The target is a pullulanase from Bacillales, possibly a single domain of it: MLNFTSYTVDQIKDAFGILSGQRYEFMIDVEVEEDDELYTENGLYIRTLYLVDEEKTGILKYELIEKVTNRYIELELEEDELQAVESFCKEHVQDGAVK

The starting binder is a 120-residue nanobody: EVQLVESGGGLVQPGGSLTLSCAASGFTSSDGDAAWYRQAPGKKRELVAGIFHLDVTVYDDSVKGRFTISRDNAKNSVYLQMNSLRAEDTAVYYCARAEKLGKNVFRIVWGQGTLVTVSS

The two are predicted to dock like this:
């Protein structure tokens, strides 16, 4: 079970003007129980690239990163965990909109 | 001070392969977007492939399945693997990379170009 404790979100501009839609980078601090396979003593955050587009909206890519070391954790989120991250991103994406 | 140097162009027969390399120097950041463009004689410069945040990639339809863009952040380099080359791929290929100047403020730095000729 992922517990989302804090986050940042920023809109990512395409420097070349090639990609359609609006992209957002989330950094989501997450806590898990000590018996969870994702558990790390240093803590965990999820770096997520989230797309908002007329034809589709959702997660493009994500990375699991150990805090302090900034090392990638080579595990995958379960389907229910990924849906939780997507719902979190959908709920908070407007906080990153540039006006 | 900021420079991009392409290499790997040359003469190749149809169906052949080439790998283009783009080495960057002088950039303050290694995580900028990058792209390959090409320009054939008498035509506009056109996008070939791009690589973006979290290694999201994009390809022109004419090269999908034949070309692969990649990068090596440790070497500050971007690559274009070109397979199954055709005569219509003949062009000068340009590497381009975004230099971040501020939040959502970029400039595009271009290399000098490397010629690829596909001819029997």
């Amino acid at each position: 079970m992922l517990n989302f404790t804090s986050y940042t979100v920023d809109q990512i501009k395409d420097a070349f003007g090639i990609l359609s839609g609006q992209r957002y980078e989330f950094m989501i601090d997450v806590e898990v129980e000590e018996d969870d396979e994702l558990y790390t003593e240093n803590g965990l955050y999820i770096r997520t690239l989230y797309l908002v587009d007329e034809e589709k909206t959702g997660i493009l890519k994500y990375e699991l990163i150990e805090k302090v070391t900034n090392r990638y954790i080579e595990l995958e989120l379960e389907e229910d965990e990924l849906q939780a991250v997507e719902s979190f991103c959908k709920e908070h994406v407007q906080d990153g909109a540039v006006k | 001070e900021v420079q991009l140097v392409e290499s790997g162009g040359g003469l190749v027969q149809p169906g052949g392969s080439l790998t283009l390399s783009c080495a960057a120097s002088g950039f303050t950041s290694s995580d900028g977007d990058a792209a390959w463009y090409r320009q054939a004689p008498g035509k506009k410069r056109e996008l070939v492939a791009g690589i973006f945040h979290l290694d999201v990639t994009v390809y022109d339809d004419s090269v999908k399945g034949r070309f692969t863009i990649s990068r090596d952040n440790a070497k500050n380099s971007v690559y274009l693997q070109m397979n199954s080359l055709r005569a219509e791929d003949t062009a000068v290929y340009y590497c381009a990379r975004a230099e971040k100047l501020g939040k959502n403020v970029f400039r595009i730095v271009w290399g000098q170009g490397t010629l690829v000729t596909v001819s029997s």

The site has two main parts. A target loop presents A15, F16, I18 and L19, with F16 surrounded by binder D33, A35, Y37, F52, A96 and I108. The target's strands present L49 and the charged E25, R47 and K61, which meet binder H53 and L54. Numbering runs sequentially along each chain and follows no antibody scheme.

All structures and effects on binding are computed rather than measured, each verdict reflecting how a modelled interface is rated. Every trial makes substitutions in the template, the best binder so far, and is compared with it.

Problem: What do F52Q in CDR2 and N104S in CDR3 do together?

Solution: They are predicted to diminish binding. In the template, F52 lies against target D14, F16, I18 and L19, while N104 hydrogen-bonds to the backbone of target Q11 and K13. The variant cannot be placed reliably on the target. Glutamine probably covers the nonpolar loop less well than a ring, and serine may be too short for those bonds, but this trial cannot separate the two.

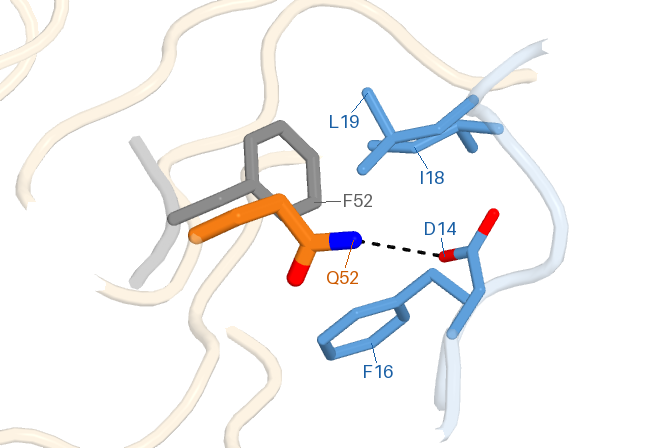
Binder F52Q beside target D14, F16, I18 and L19, with the old side chain gray, the new one orange and target residues blue. The close-ups each come from a single predicted structure, whose polar contacts are dashed; some don't hold up in repeat predictions, and the text doesn't count them.

Problem: How does the binder fare with L54E in CDR2 and R97Y in CDR3?

Solution: It is inferior by the score. Binder L54 rests against target R47, L49 and K61, with a backbone hydrogen bond to K61, whereas binder R97 only grazes target F16. No dependable model of the new complex emerges, so the contacts do not show which substitution is responsible.

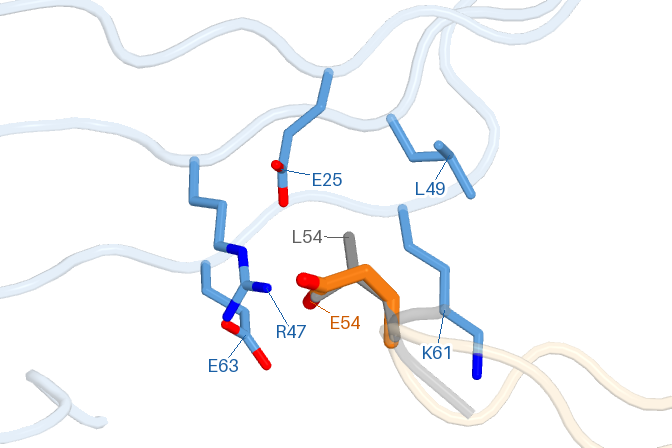
Binder L54E in an overlay of the two designs, with target E25, R47, L49, K61 and E63.

Problem: What follows from A34W in CDR1 combined with F106V in CDR3?

Solution: The pair is predicted to be harmful. Binder A34 hardly reaches target F16, and binder F106 sits against target A15. The variant's position is uncertain. Tryptophan may be too large for an alanine's space, or valine may cover A15 poorly.

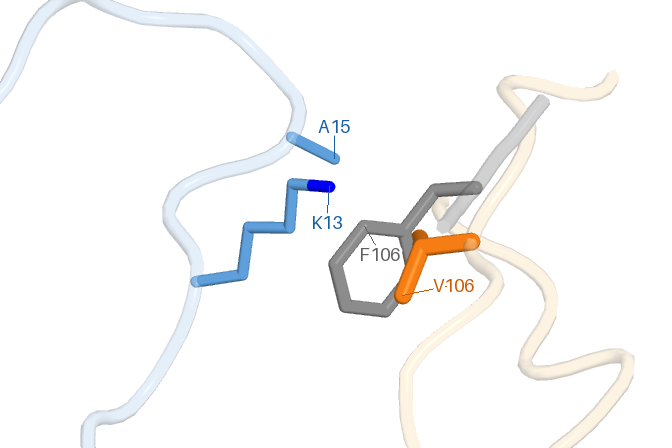
Binder F106V with target K13 and A15.

Problem: What does L54E do on its own?

Solution: It is predicted to be harmless but brings no gain, so the template keeps L54. Glutamate trades leucine's packing against target R47 and K61 for salt bridges with both, and still touches target L49. Elsewhere, binder V58 gains contact with target I18, while binder H53 loses its hydrogen bond and packing with target E25. These changes plausibly cancel. The result also suggests that R97Y, alone or in combination, accounts for the loss in the second trial.

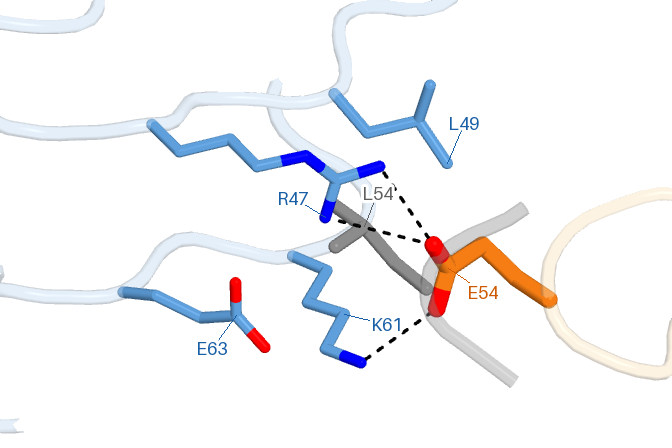
Binder L54E among target R47, L49, K61 and E63.

Problem: How does the single CDR3 substitution F106I compare with the template?

Solution: By the score, it is inferior. The phenylalanine leans on target A15, and with isoleucine there is no trustworthy bound arrangement. Both residues are hydrophobic, so shape seems to matter here: a side chain that branches next to the backbone may fit badly.

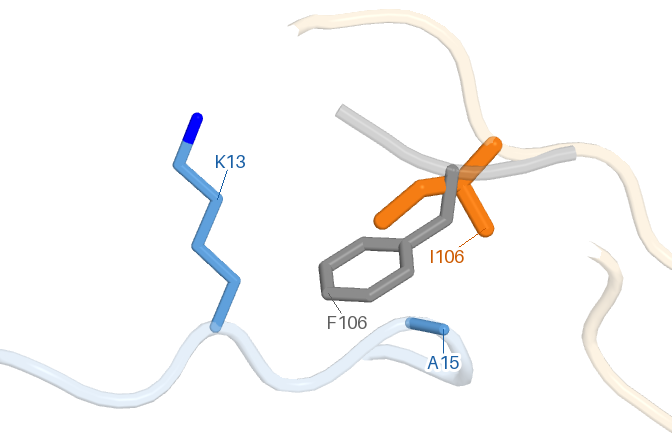
Binder F106I next to target K13 and A15.

Problem: What happens when F52Y accompanies F106D?

Solution: Binding is predicted to diminish. Binder F52 covers the loop around target F16 and I18, and binder F106 covers target A15, but their replacements cannot be located with confidence. Both substitutions add polar groups to largely nonpolar contacts, where shedding water is likely to be costly. Either could be responsible.

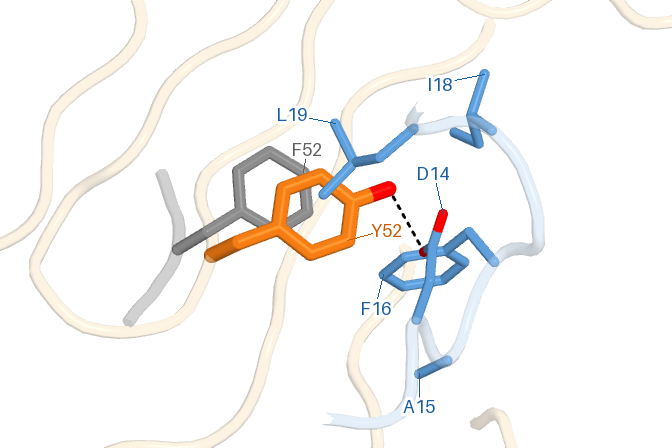
Binder F52Y with target D14, A15, F16, I18 and L19.

Problem: What is the effect of V58F in CDR2 plus N104M in CDR3?

Solution: The two are predicted to be harmless, scoring about level with the template, and neither is kept. Binder V58 only brushes target I18 and L19, whereas phenylalanine settles against I18. Methionine retains contact with target K13 but gives up asparagine's hydrogen bonds to the target backbone. Added packing may offset the lost bonds, or each change may matter little.

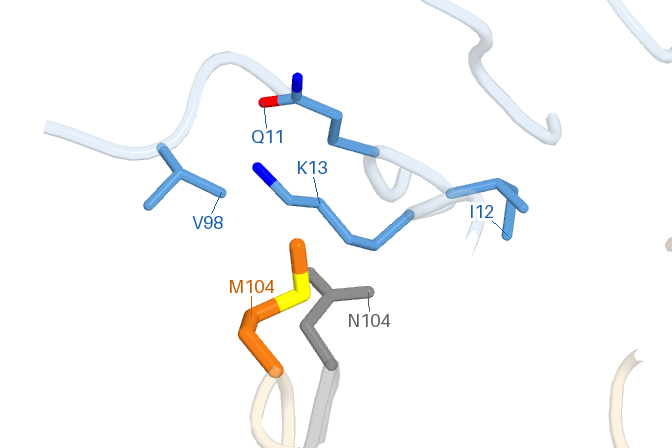
Binder N104M near target Q11, I12, K13 and V98.

Problem: What comes of introducing two phenylalanines, L54F and N104F?

Solution: They are predicted to boost binding, and both enter the template. Binder F54 preserves leucine's contacts with target R47, L49 and K61, including the backbone hydrogen bond, and extends to target T48 and E63. A broad ring may suit this surface because long charged side chains have nonpolar stems to lie against. Binder F104 exchanges asparagine's contacts with target Q11 and K13 for packing against target V98, and the salt bridge from binder K103 to target D10 disappears. The new packing apparently outweighs the polar losses, though the credit belongs to the pair.

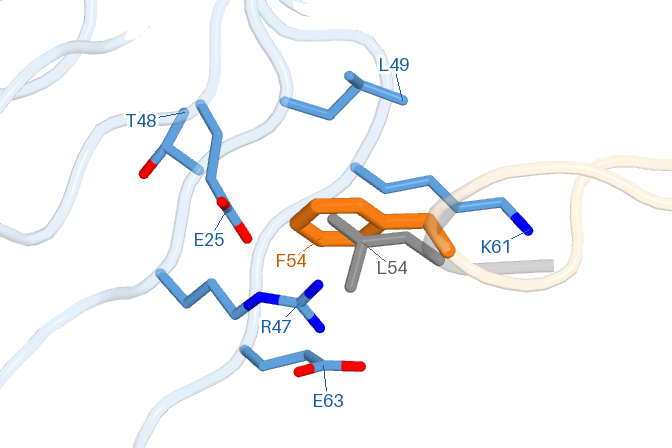
Binder L54F with target E25, R47, T48, L49, K61 and E63.

Problem: How does this template respond to F106L?

Solution: The substitution is predicted to be harmless, and with no clear gain F106 stays. Leucine touches target K13 and A15, just as phenylalanine does in this template. An aromatic ring therefore seems dispensable. Leucine, like phenylalanine, branches farther from the backbone than isoleucine, which may explain the contrast with F106I, although that trial uses an earlier template.

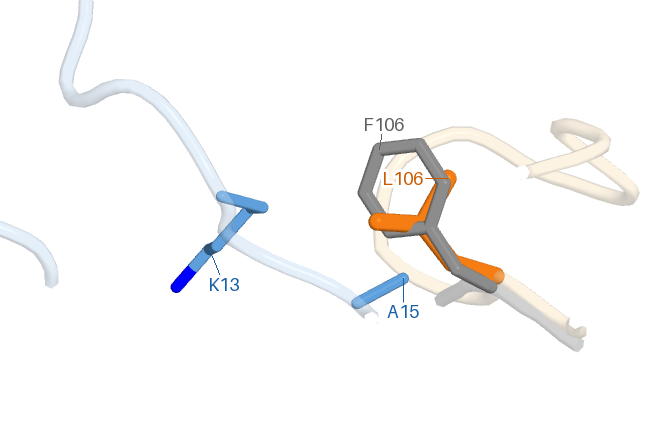
Binder F106L alongside target K13 and A15.

Problem: What does F54N in CDR2 do?

Solution: It is predicted to be very harmful. The ring of binder F54 spans target R47, T48, L49, K61 and E63, and the asparagine variant finds no convincing placement. Asparagine is short, polar and uncharged, so it probably supplies neither the packing of leucine or phenylalanine nor the salt bridges of glutamate.

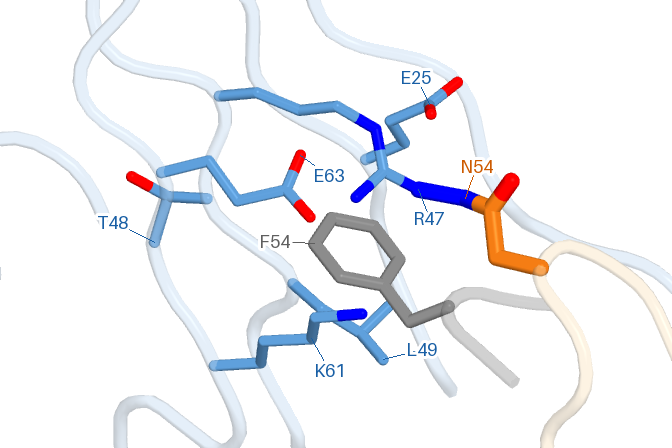
Binder F54N with target E25, R47, T48, L49, K61 and E63.

Problem: Where do A35D in CDR1 and F104M in CDR3 leave the design?

Solution: It is far inferior by the score. In the template, binder A35 touches target F16 and binder F104 touches target V98, while the variant's contacts are unresolved. A charge pressed against the F16 ring is the likelier cause, since methionine at 104 is tolerated alongside V58F. Neither substitution is tested alone, however.

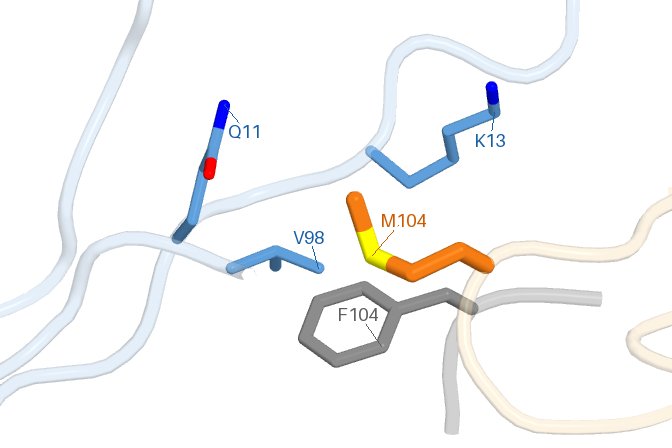
Binder F104M in an overlay of the two designs, with target Q11, K13 and V98.

Problem: What is the result of A98F in the binder's CDR3?

Solution: It is predicted to diminish binding sharply. The alanine makes only glancing contact with target A15 and F16, and the phenylalanine variant has no well-defined place on the target. Light contact need not mean spare room: a ring here may crowd the target loop or distort CDR3.

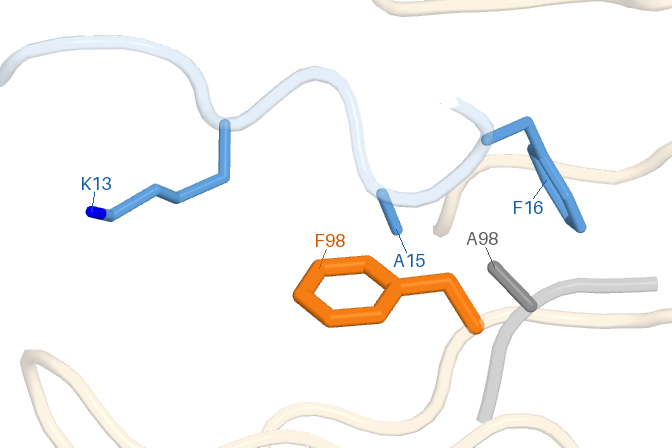
Binder A98F near target K13, A15 and F16.

Problem: How does V58I in CDR2 affect the interface?

Solution: It is predicted to be helpful and joins the template. Valine here just skims target L19, whereas isoleucine rests against target I18. The extra carbon plausibly closes a small gap between nonpolar surfaces. Phenylalanine also reaches I18 in an earlier trial, but its own effect cannot be separated from that of N104M.

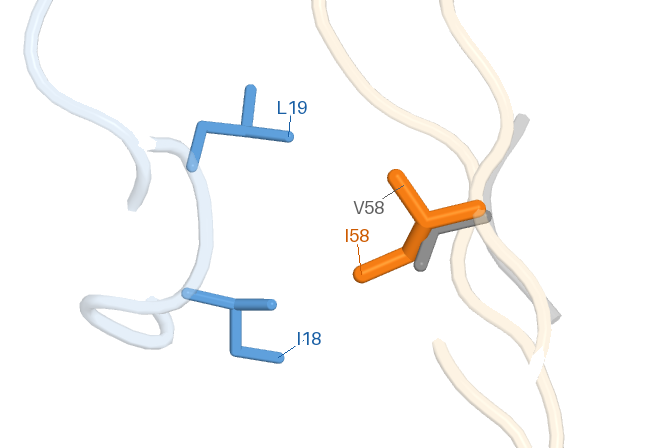
Binder V58I with target I18 and L19.

Problem: What changes with D31T in CDR1?

Solution: The variant is superior by the score and becomes the template. Aspartate has no consistent partner on the target, and threonine only lightly meets target A15. More changes occur in the binder's CDR2: H53 gains contact with target L49, F54 with target E25, and V56 with target K61. Meanwhile H53 loses its hydrogen bond and packing with E25, and F54 leaves target Y62. Removing the charge may let the binder settle differently, but the direct contact does not explain the gain.

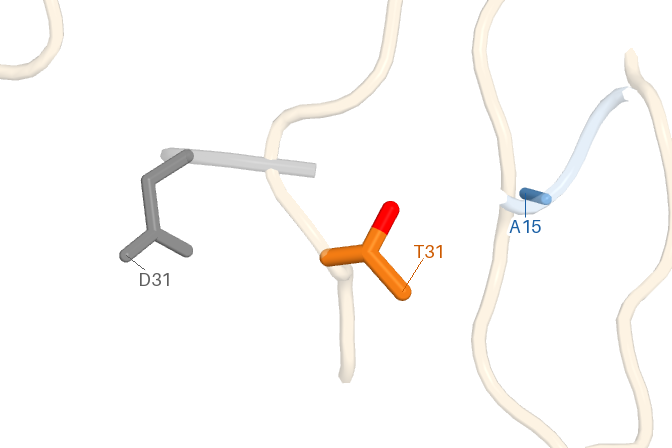
Binder D31T in an overlay of the two designs, with target A15.

Problem: What do the CDR2 substitutions F52V and F54Y do as a pair?

Solution: They are predicted to be strongly harmful. Binder F52 covers target D14, F16, I18 and L19, and binder F54 covers target E25, R47, T48, L49 and K61, so both parts of the site are affected. The altered complex cannot be modelled with confidence. Valine may be too small to span the loop, and tyrosine's hydroxyl may fit poorly on the strands, but their shares are unknown.

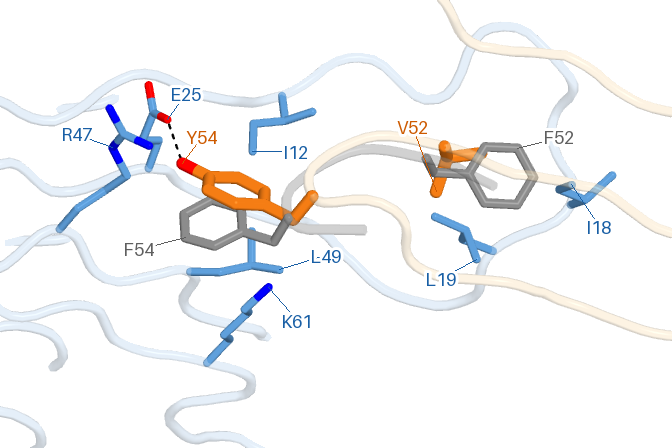
Binder F54Y and F52V with target I12, I18, L19, E25, R47, L49 and K61.

Problem: How does F54N fare now that the template carries I58 and T31?

Solution: Again it is predicted to diminish binding greatly, and the template is unchanged. Binder F54 lies across the target's strands and makes a backbone hydrogen bond to target K61, while asparagine leaves the binder's position in doubt. The gains at 31 and 58 apparently cannot make up for the ring's packing.

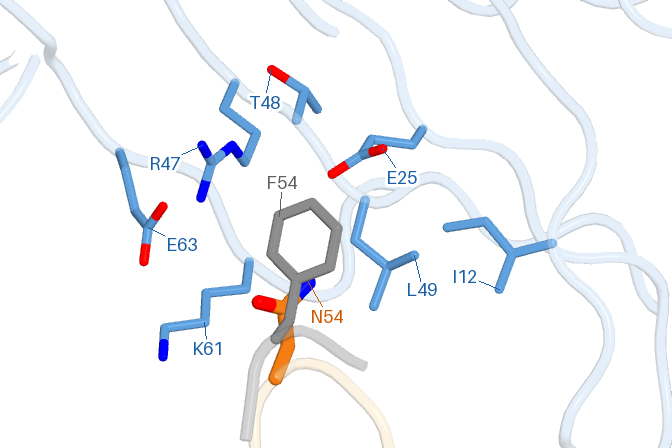
Binder F54N among target I12, E25, R47, T48, L49, K61 and E63.

The best design overall carries D31T, L54F, V58I and N104F. It is far superior to the start by the score, and its interface is predicted with confidence.

Its sequence is: EVQLVESGGGLVQPGGSLTLSCAASGFTSSTGDAAWYRQAPGKKRELVAGIFHFDVTIYDDSVKGRFTISRDNAKNSVYLQMNSLRAEDTAVYYCARAEKLGKFVFRIVWGQGTLVTVSS

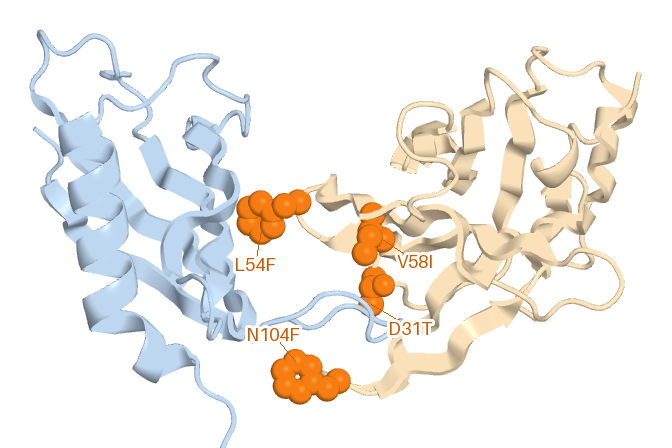
The whole final complex, with the target pale blue, the binder pale orange and side chains that differ from the start as orange spheres.

Against this target, the predictions favor a close, mostly nonpolar fit around the loop bearing A15, F16, I18 and L19. Binder A35, Y37, F52, A96 and I108 surround target F16, and binder D33 hydrogen-bonds to the backbone of target A15. Binder L47, F52 and I58 cover target I18, with isoleucine preferred to valine at 58. Binder position 106 accepts phenylalanine or leucine against target A15.

On the strands, the favored design lays binder F54 across target L49 and its charged neighbors. That ring arrives together with binder F104, which ends up against target Q11, I12, K13 and V98. Salt bridges from a glutamate at 54 only match leucine, and threonine is preferred to aspartate at binder position 31.

The predictions argue against asparagine at binder position 54, isoleucine at 106 and a bulky ring at 98. Less certainly, because the evidence comes from paired substitutions, they also discourage replacing binder F52 or R97 and placing a charge at binder position 35, beside target F16.